Shaping a nanobody against an HPt domain protein

The target is a protein from Bacillota that contains an HPt (histidine phosphotransfer) domain, and the sequence used here may be just one domain of it. The site is a mostly helical surface where methionines and other nonpolar side chains lie among charged and polar ones.

Target sequence: MGNFKSVFEAYGGDYDVTMSRFMGKETLYMKILGMMFQDENLKKLGTAIEENDLDAAFEAAHTLKGVAGNLGLTPFYDSVCRIVEPIRNREEREDYTQMYQEIQDEFSRVDELWKELSALGN

Starting binder, a nanobody of 117 residues: EVQLVESGGGLVQPGRSLTLSCAASGFTIGDIPSGWYRQAPGKQRELVAAILYRYAYYADSVKGRFTISRDNAKNSIYLQMNSLRPEDTALYYCAAPNQGRPIKWYWGQGTQVTVSS

This is the structural model for those sequences.
Amino acid sequence: MGNFKSVFEAYGGDYDVTMSRFMGKETLYMKILGMMFQDENLKKLGTAIEENDLDAAFEAAHTLKGVAGNLGLTPFYDSVCRIVEPIRNREEREDYTQMYQEIQDEFSRVDELWKELSALGN
Amino acid sequence: EVQLVESGGGLVQPGRSLTLSCAASGFTIGDIPSGWYRQAPGKQRELVAAILYRYAYYADSVKGRFTISRDNAKNSIYLQMNSLRPEDTALYYCAAPNQGRPIKWYWGQGTQVTVSS
């Protein structure tokens, strides 16, 4: 239980690939991951979907996809990818609210990951 | 030749500003975190600022005074340093990865910033 790699991979991330993006420095990874919880793009995506503003929705979702991918948050990344492509095409769909709920659920799992990884550093 | 070159350092008085530039040649900076570190004499190197897309991290000691940015068209990373203090005196390094696989990390030679009282 006491190492970063096993916790990260239990979540569903690829530790070696991900850490190569952060020079193998778990402390840098944690600093950037921590900033994602201050990020407003998840809230902006929800608001944009509620208002049927697909331009704003794409901007927010595309940013979330990039960040999630770079942080190696594969389950969260996959949930964001499911909404990005129909929004990119500006498709009118009734299931965007359900896709957004799935993204929020996956983000709560990222929050759990964050807490578990933070406890290792303390 | 593959290299990462910092510029913009110098000797300045407290309260003044400097802009550091970090230009990559021979490779394209990847879409993964890159940023600035500094090392003062007798101290360990510390992360000053890092950027990933529009996410910018700053050390507490520089937050509100420094701004990191990245210009992909110029293949460059910048650090705007305002309200400089003597404790900002250090050798400043940028670090950036290539865009390829495997990912390789490059460091510049460093640019000296001296804030003299």
């Amino acid at each position: 239980m006491g190492n970063f790699k096993s916790v990260f991979e239990a979540y569903g991330g690829d530790y070696d690939v991900t850490m190569s993006r952060f020079m193998g420095k778990e402390t840098l990874y944690m600093k950037i991951l921590g900033m994602m919880f201050q990020d407003e793009n998840l809230k902006k995506l929800g608001t944009a979907i509620e208002e049927n503003d697909l331009d704003a929705a794409f901007e927010a979702a595309h940013t979330l996809k990039g960040v999630a991918g770079n942080l190696g948050l594969t389950p969260f990344y996959d949930s964001v990818c499911r909404i990005v492509e129909p929004i990119r095409n500006r498709e009118e769909r009734e299931d965007y609210t359900q896709m957004y709920q799935e993204i929020q659920d996956e983000f709560s799992r990222v929050d759990e990951l964050w807490k578990e990884l933070s406890a290792l550093g303390n | 030749e593959v290299q990462l070159v910092e510029s913009g350092g110098g000797l300045v008085q407290p309260g003044r500003s400097l802009t550091l530039s970090c230009a990559a040649s021979g490779f394209t900076i990847g879409d993964i975190p890159s940023g600035w570190y500094r090392q003062a004499p007798g101290k360990q190197r510390e992360l000053v600022a890092a950027i990933l897309y529009r996410y910018a991290y700053y050390a507490d000691s520089v937050k509100g005074r420094f701004t990191i940015s990245r210009d992909n068209a110029k293949n460059s990373i910048y650090l705007q340093m305002n309200s400089l203090r003597p404790e900002d005196t250090a050798l400043y390094y940028c670090a950036a990865p290539n865009q390829g696989r495997p990912i390789k990390w490059y460091w510049g030679q460093g640019t000296q910033v001296t804030v003299s009282s």

All structures and binding effects described here are predicted by computation, and none is measured in a laboratory. Residues are numbered sequentially along each chain, without an antibody numbering scheme.

In the starting model, the binder's CDR1 loop meets target Arg21, Phe22 and Asn70. CDR2 spans target residues including Lys31, Met35, Asp39 and Val67, while CDR3 lies against target Ser20, Arg21 and Met23. Each step mutates the binder and is compared with the current lead, the best design so far, which at first is the starting sequence.

Q: What does Leu52Gln in CDR2 do?

A: The modelled interface deteriorates, and the mutation is dropped. Leu52 rests against target Asn70, whereas the glutamine variant has no reliable predicted placement, so its contacts cannot explain the loss.

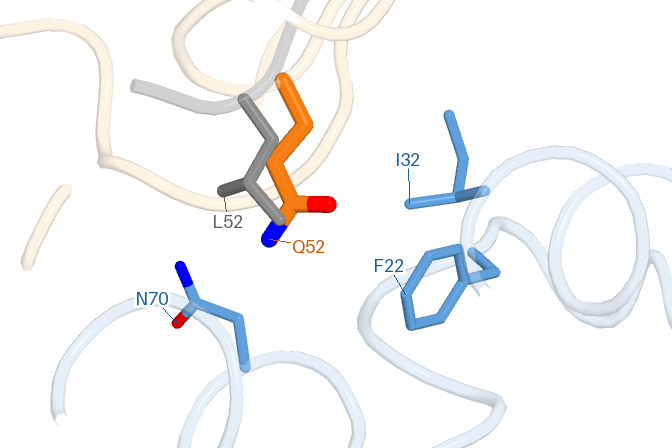
Leu52Gln is shown with the old side chain in gray, the new one in orange, and target Phe22, Ile32 and Asn70 in blue. In every panel, a dashed line is a polar contact in that particular model; only those that persist from model to model count as bonds in the text.

Q: How does Tyr55Phe in CDR2 fare?

A: Predicted binding is about the same, so tyrosine stays. Tyr55 lies against target Met36, Asp39 and Val67 and hydrogen bonds to Asp39. Phenylalanine loses that bond but keeps the packing and adds target Met35, suggesting that the ring matters more than its hydroxyl.

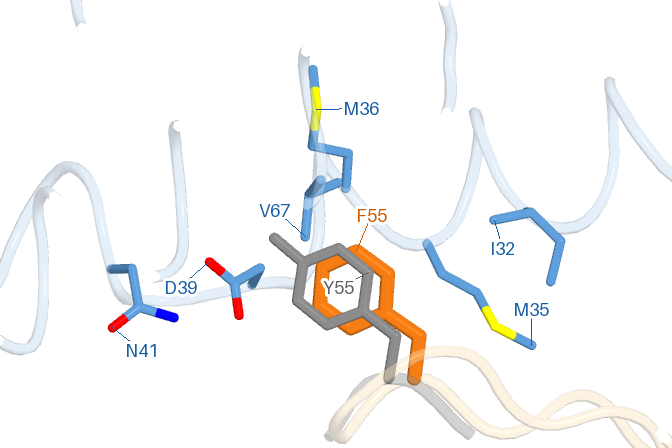
Tyr55Phe is shown with target Met35, Met36, Asp39 and Val67.

Q: What follows from Tyr53Gln in CDR2?

A: The calculation has no clear preference, and the current lead stands. Tyr53 covers target Gly66 and Val67 and hydrogen bonds to Asn70. Glutamine retains only the Gly66 contact, so the others appear dispensable.

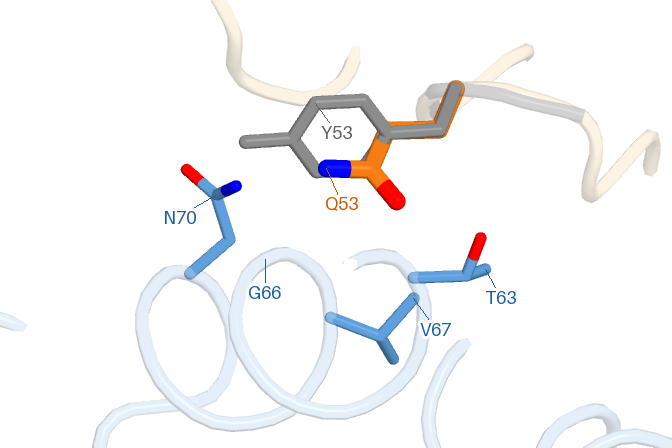
Tyr53Gln appears beside target Gly66, Val67 and Asn70.

Q: What is the effect of Arg101Tyr in CDR3?

A: The modelled interface is about as good as before, and arginine stays. Arg101 sits near target Arg21, another positive charge. Tyrosine removes that possible repulsion but finds no lasting contact of its own.

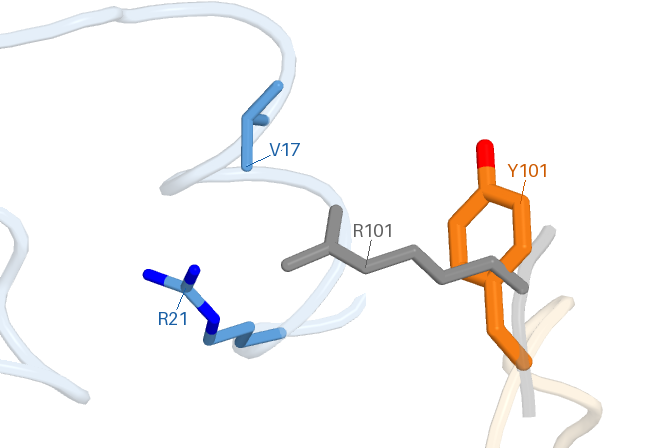
Arg101Tyr is drawn with target Val17 and Arg21.

Q: What happens with Tyr57Leu in CDR2?

A: Predicted binding hardly moves, and the mutation is not kept. Tyr57 leans on target Lys31 and Met35. Leucine also reaches target Ile32, but binder Tyr55 loses touch with target Met36, and these changes may offset each other.

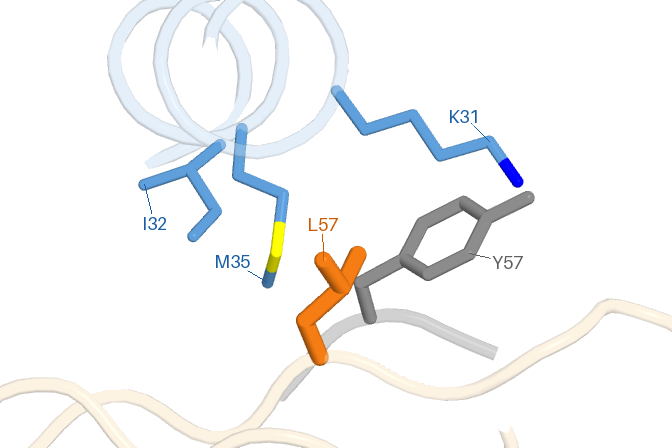
Tyr57Leu is shown with target Lys31, Ile32 and Met35.

Q: What does Tyr55Gly do?

A: It is strongly disfavored by the calculation and is discarded. Glycine removes the entire side chain that meets target Met36, Asp39 and Val67, and the binder can no longer be placed with confidence. Since phenylalanine is tolerated, the ring probably serves as an anchor.

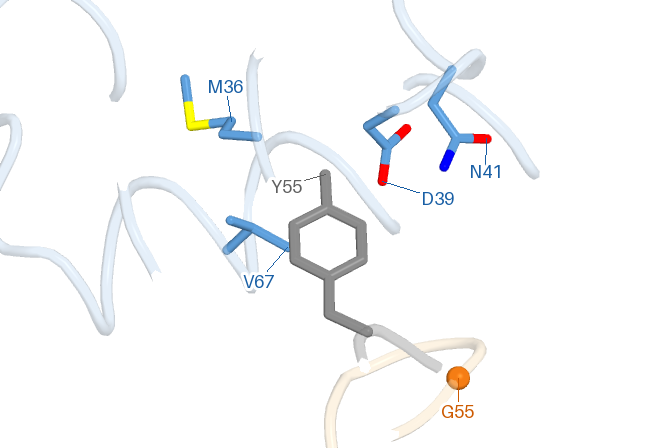
Tyr55Gly appears with target Met36, Asp39 and Val67.

Q: How does Leu52His fare?

A: The calculation rates it about level with the current lead, so leucine stays. Histidine keeps the contact with target Asn70, adds a hydrogen bond to it and reaches target Val67, while binder Tyr55 loses target Met36. Polarity alone therefore seems not to explain the result with glutamine here.

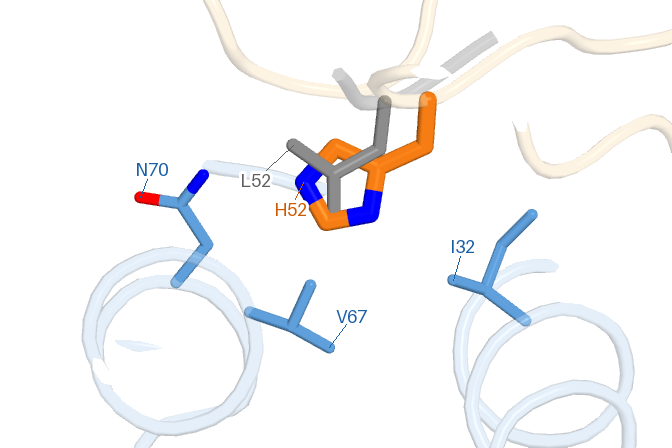
Leu52His is drawn with target Ile32, Val67 and Asn70.

Q: What comes of Arg101Phe?

A: Predicted binding is essentially unchanged, and the mutation is set aside. Like tyrosine, phenylalanine removes the charge near target Arg21 without settling against the target. Together these steps suggest that the neighboring positive charges cost little.

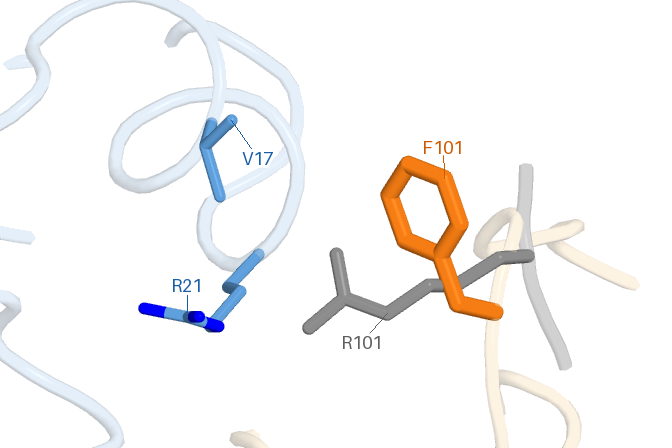
Arg101Phe is shown with target Val17 and Arg21.

Q: What does Ala95Ser, at the base of CDR3, do?

A: The modelled interface holds steady, and alanine stays. Ala95 has no persistent contact with the target, and serine only grazes target Met23.

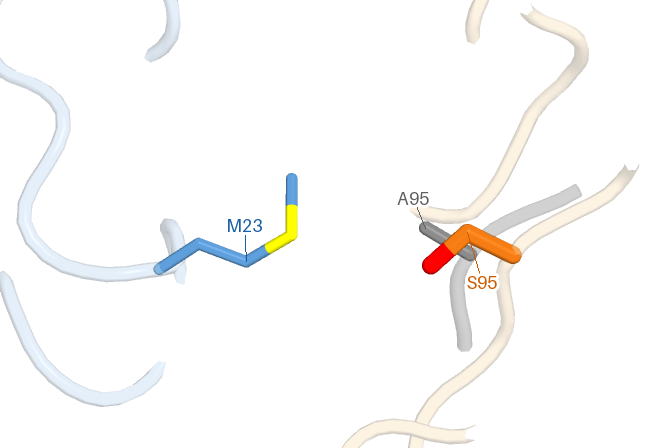
Ala95Ser appears beside target Met23.

Q: What happens with Tyr57Val?

A: The modelled interface improves greatly, and this variant becomes the current lead. Valine keeps the contacts with target Lys31 and Met35 and adds target Ile32. Elsewhere, the backbone of binder Tyr58 gains a hydrogen bond to target Lys31, binder Tyr55 reaches target Ile32, and binder Tyr37 meets target Lys25. Leucine touches the same residues as valine without the benefit, so the likely advantage is valine's compact shape, which may let its neighbors settle closer to the target.

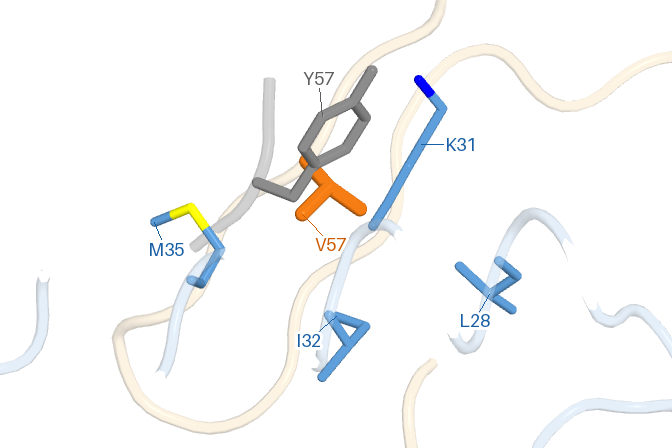
Tyr57Val is drawn with target Leu28, Lys31, Ile32 and Met35.

Q: What is the effect of Arg54His in CDR2?

A: It is predicted to strengthen binding and joins Val57 in the current lead. Arg54 has no stable partner at this stage, whereas histidine hydrogen bonds to target Asp39. The shorter side chain seems better placed for that carboxylate, enough to outweigh binder Tyr55 losing its contact with target Ile32.

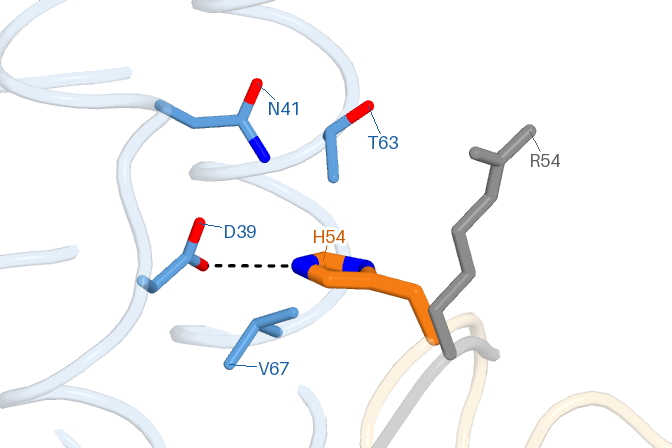
Arg54His is shown with target Asp39, Asn41, Thr63 and Val67.

Q: How does Val57Glu fare?

A: The modelled interface deteriorates sharply, so valine stays. Glutamate forms a salt bridge with target Lys31, hydrogen bonds to Thr27 and touches Leu28, but gives up target Ile32 and Met35. The backbone bond from binder Tyr58 to target Lys31 also goes, although binder Pro33 and Tyr55 gain some packing. The new polar contacts apparently cannot replace a close nonpolar fit.

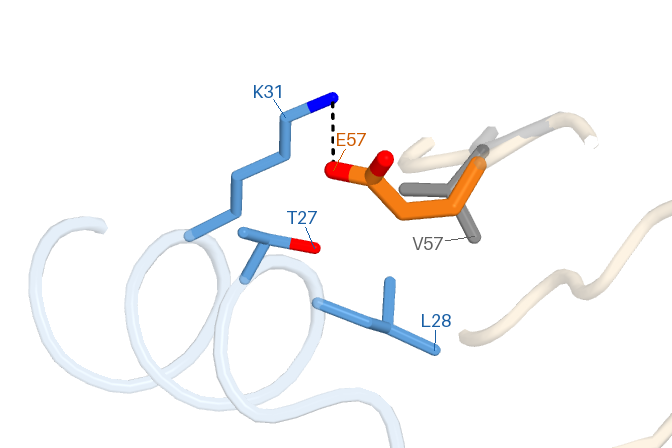
Val57Glu is shown with target Thr27, Leu28 and Lys31, with the old binder laid onto the new pose.

Q: What follows from Tyr55His?

A: It is predicted to weaken binding greatly and is not kept. Histidine still touches and hydrogen bonds to target Asp39, but loses Met35, Met36 and Val67. The hydrogen bonds from binder His54 and Tyr58 vanish too, as does the contact of binder Leu52 with target Ile32. A smaller, more polar ring seems unable to cover this nonpolar patch.

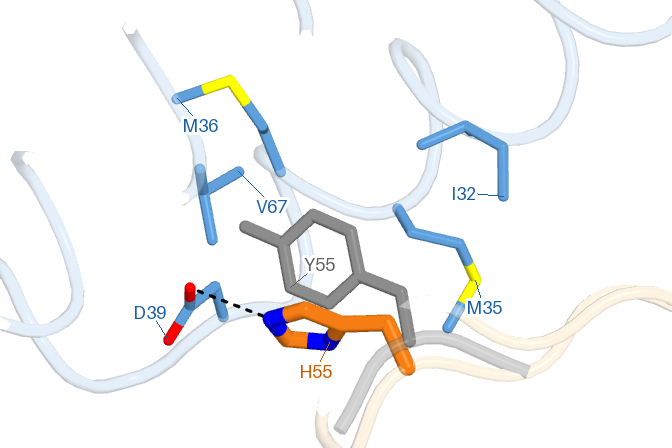
Tyr55His appears with target Met35, Met36, Asp39 and Val67.

Q: What does Val57Leu do?

A: The calculation disfavors it, and valine remains. Leucine holds target Lys31 and Ile32 but loses Met35. Binder Trp105 gains target Arg21, yet binder Leu52 leaves target Ile32 and the Tyr58 backbone bond breaks. This fits the idea that a longer side chain here holds its neighbors away from the target.

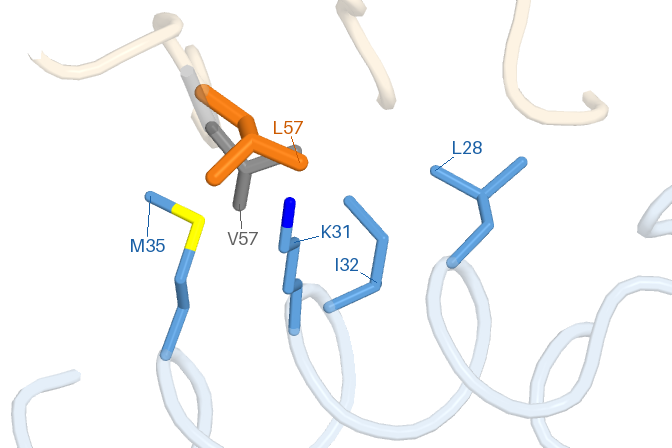
Val57Leu is drawn with target Leu28, Lys31, Ile32 and Met35.

Q: What comes of Tyr55Trp?

A: The modelled interface deteriorates severely, and tyrosine stays. Tryptophan preserves tyrosine's contacts, including the hydrogen bond to target Asp39, and picks up target Ile32 as binder Leu52 loses it. The contacts do not explain so large a drop, though the bigger ring may fit awkwardly.

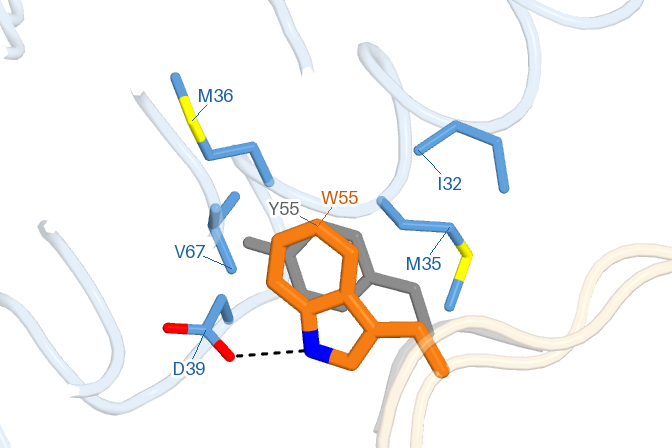
Tyr55Trp is shown with target Ile32, Met35, Met36, Asp39 and Val67.

Q: What happens with Tyr55Arg?

A: It is heavily disfavored by the calculation and is dropped. No dependable model of the complex emerges to compare with tyrosine's contacts. Arginine could in principle pair with target Asp39, but a flexible, charged chain is probably a poor match for target Met35, Met36 and Val67.

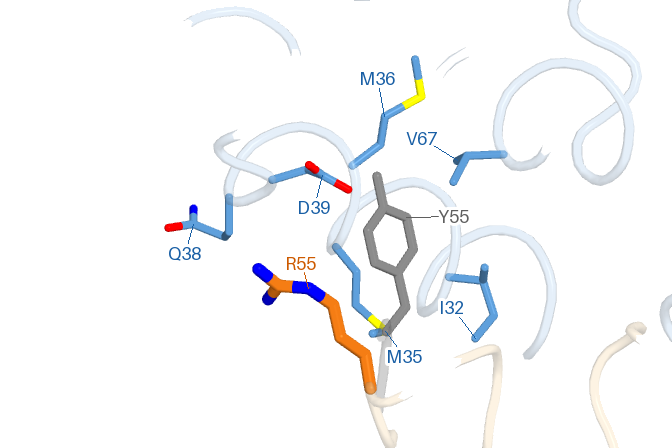
Tyr55Arg appears with target Met35, Met36, Gln38, Asp39 and Val67.

Q: How does Tyr58Gln in CDR2 fare?

A: Predicted binding stays about level, and the current lead is retained. The backbone hydrogen bond to target Lys31 fades to a glancing contact, and binder Tyr53 loses its bond to target Asn70. In possible compensation, binder Asp60 forms a salt bridge with target Lys31, and binder Trp105 meets target Arg21 and Phe22.

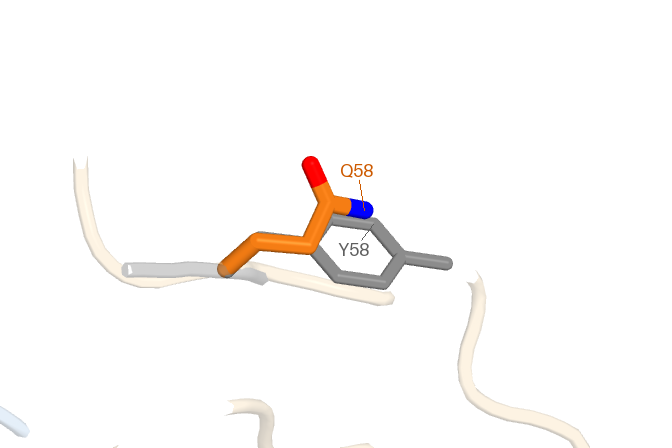
Tyr58Gln is shown with no target residue near enough to be drawn.

Q: What is the effect of Tyr53Ser?

A: The calculation finds little difference, so tyrosine stays. Serine gives up the packing against target Gly66 and the hydrogen bond to Asn70, and merely brushes Val67. As the glutamine variant also suggests, this ring seems to contribute little.

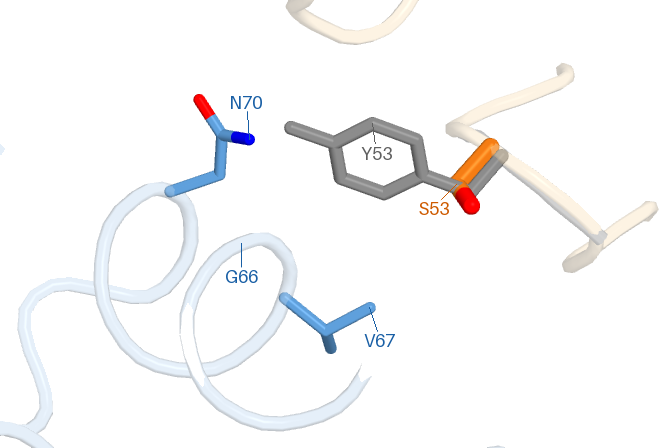
Tyr53Ser is drawn with target Gly66, Val67 and Asn70.

Q: What does Pro33Ile in CDR1 do?

A: It is favored by the calculation and enters the current lead. Proline touches only target Phe22, while isoleucine fits against target Arg21, Phe22 and Ile32 and makes a backbone hydrogen bond to Asn70. The gain plausibly reflects a larger nonpolar side chain and a backbone NH, which proline lacks. Nearby, binder Tyr53, Tyr55 and Pro97 gain target Thr63, Ile32 and Arg21, respectively. In exchange, binder Ile32 leaves target Arg21, binder Leu52 leaves target Ile32, and binder Tyr53 loses its bond to target Asn70.

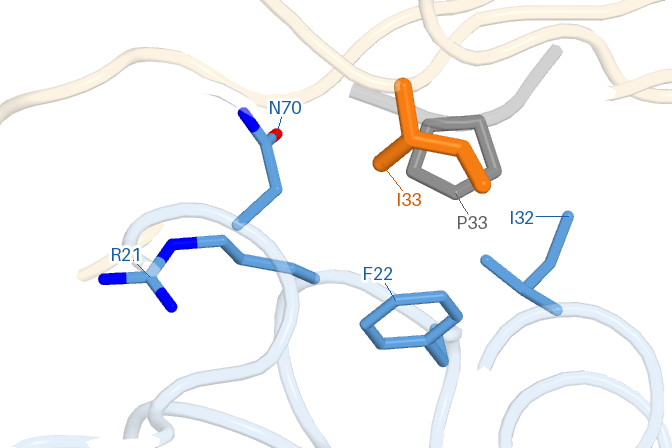
Pro33Ile is shown with target Arg21, Phe22, Ile32 and Asn70.

The best design overall is Pro33Ile + Arg54His + Tyr57Val. The calculation strongly favors it over the start, and its interface is predicted with confidence.

Final sequence: EVQLVESGGGLVQPGRSLTLSCAASGFTIGDIISGWYRQAPGKQRELVAAILYHYAVYADSVKGRFTISRDNAKNSIYLQMNSLRPEDTALYYCAAPNQGRPIKWYWGQGTQVTVSS

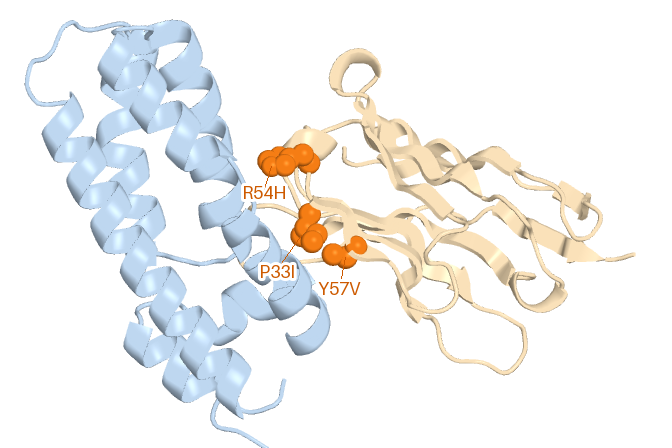
The whole final complex is shown with the target in pale blue, the binder in pale orange, and the side chains that differ from the start as orange spheres.

Against this target, the predictions favor closely fitted nonpolar side chains with hydrogen bonds alongside them. Binder position 55 needs a six-membered aromatic ring, tyrosine or phenylalanine, against target Met35, Met36, Asp39 and Val67. Position 57 does best with compact valine beside target Lys31 and Ile32. Isoleucine is preferred to proline at 33, where it covers target Phe22 and bonds through its backbone to Asn70, and histidine is preferred to arginine at 54, facing target Asp39.

The calculation is largely indifferent to the substitutions tried at binder positions 53, 58, 95 and 101, and accepts leucine or histidine at 52. It argues against glutamine at 52, against glycine, histidine, tryptophan or arginine at 55, and against replacing Val57 with a longer side chain, especially glutamate, even though that offers a salt bridge.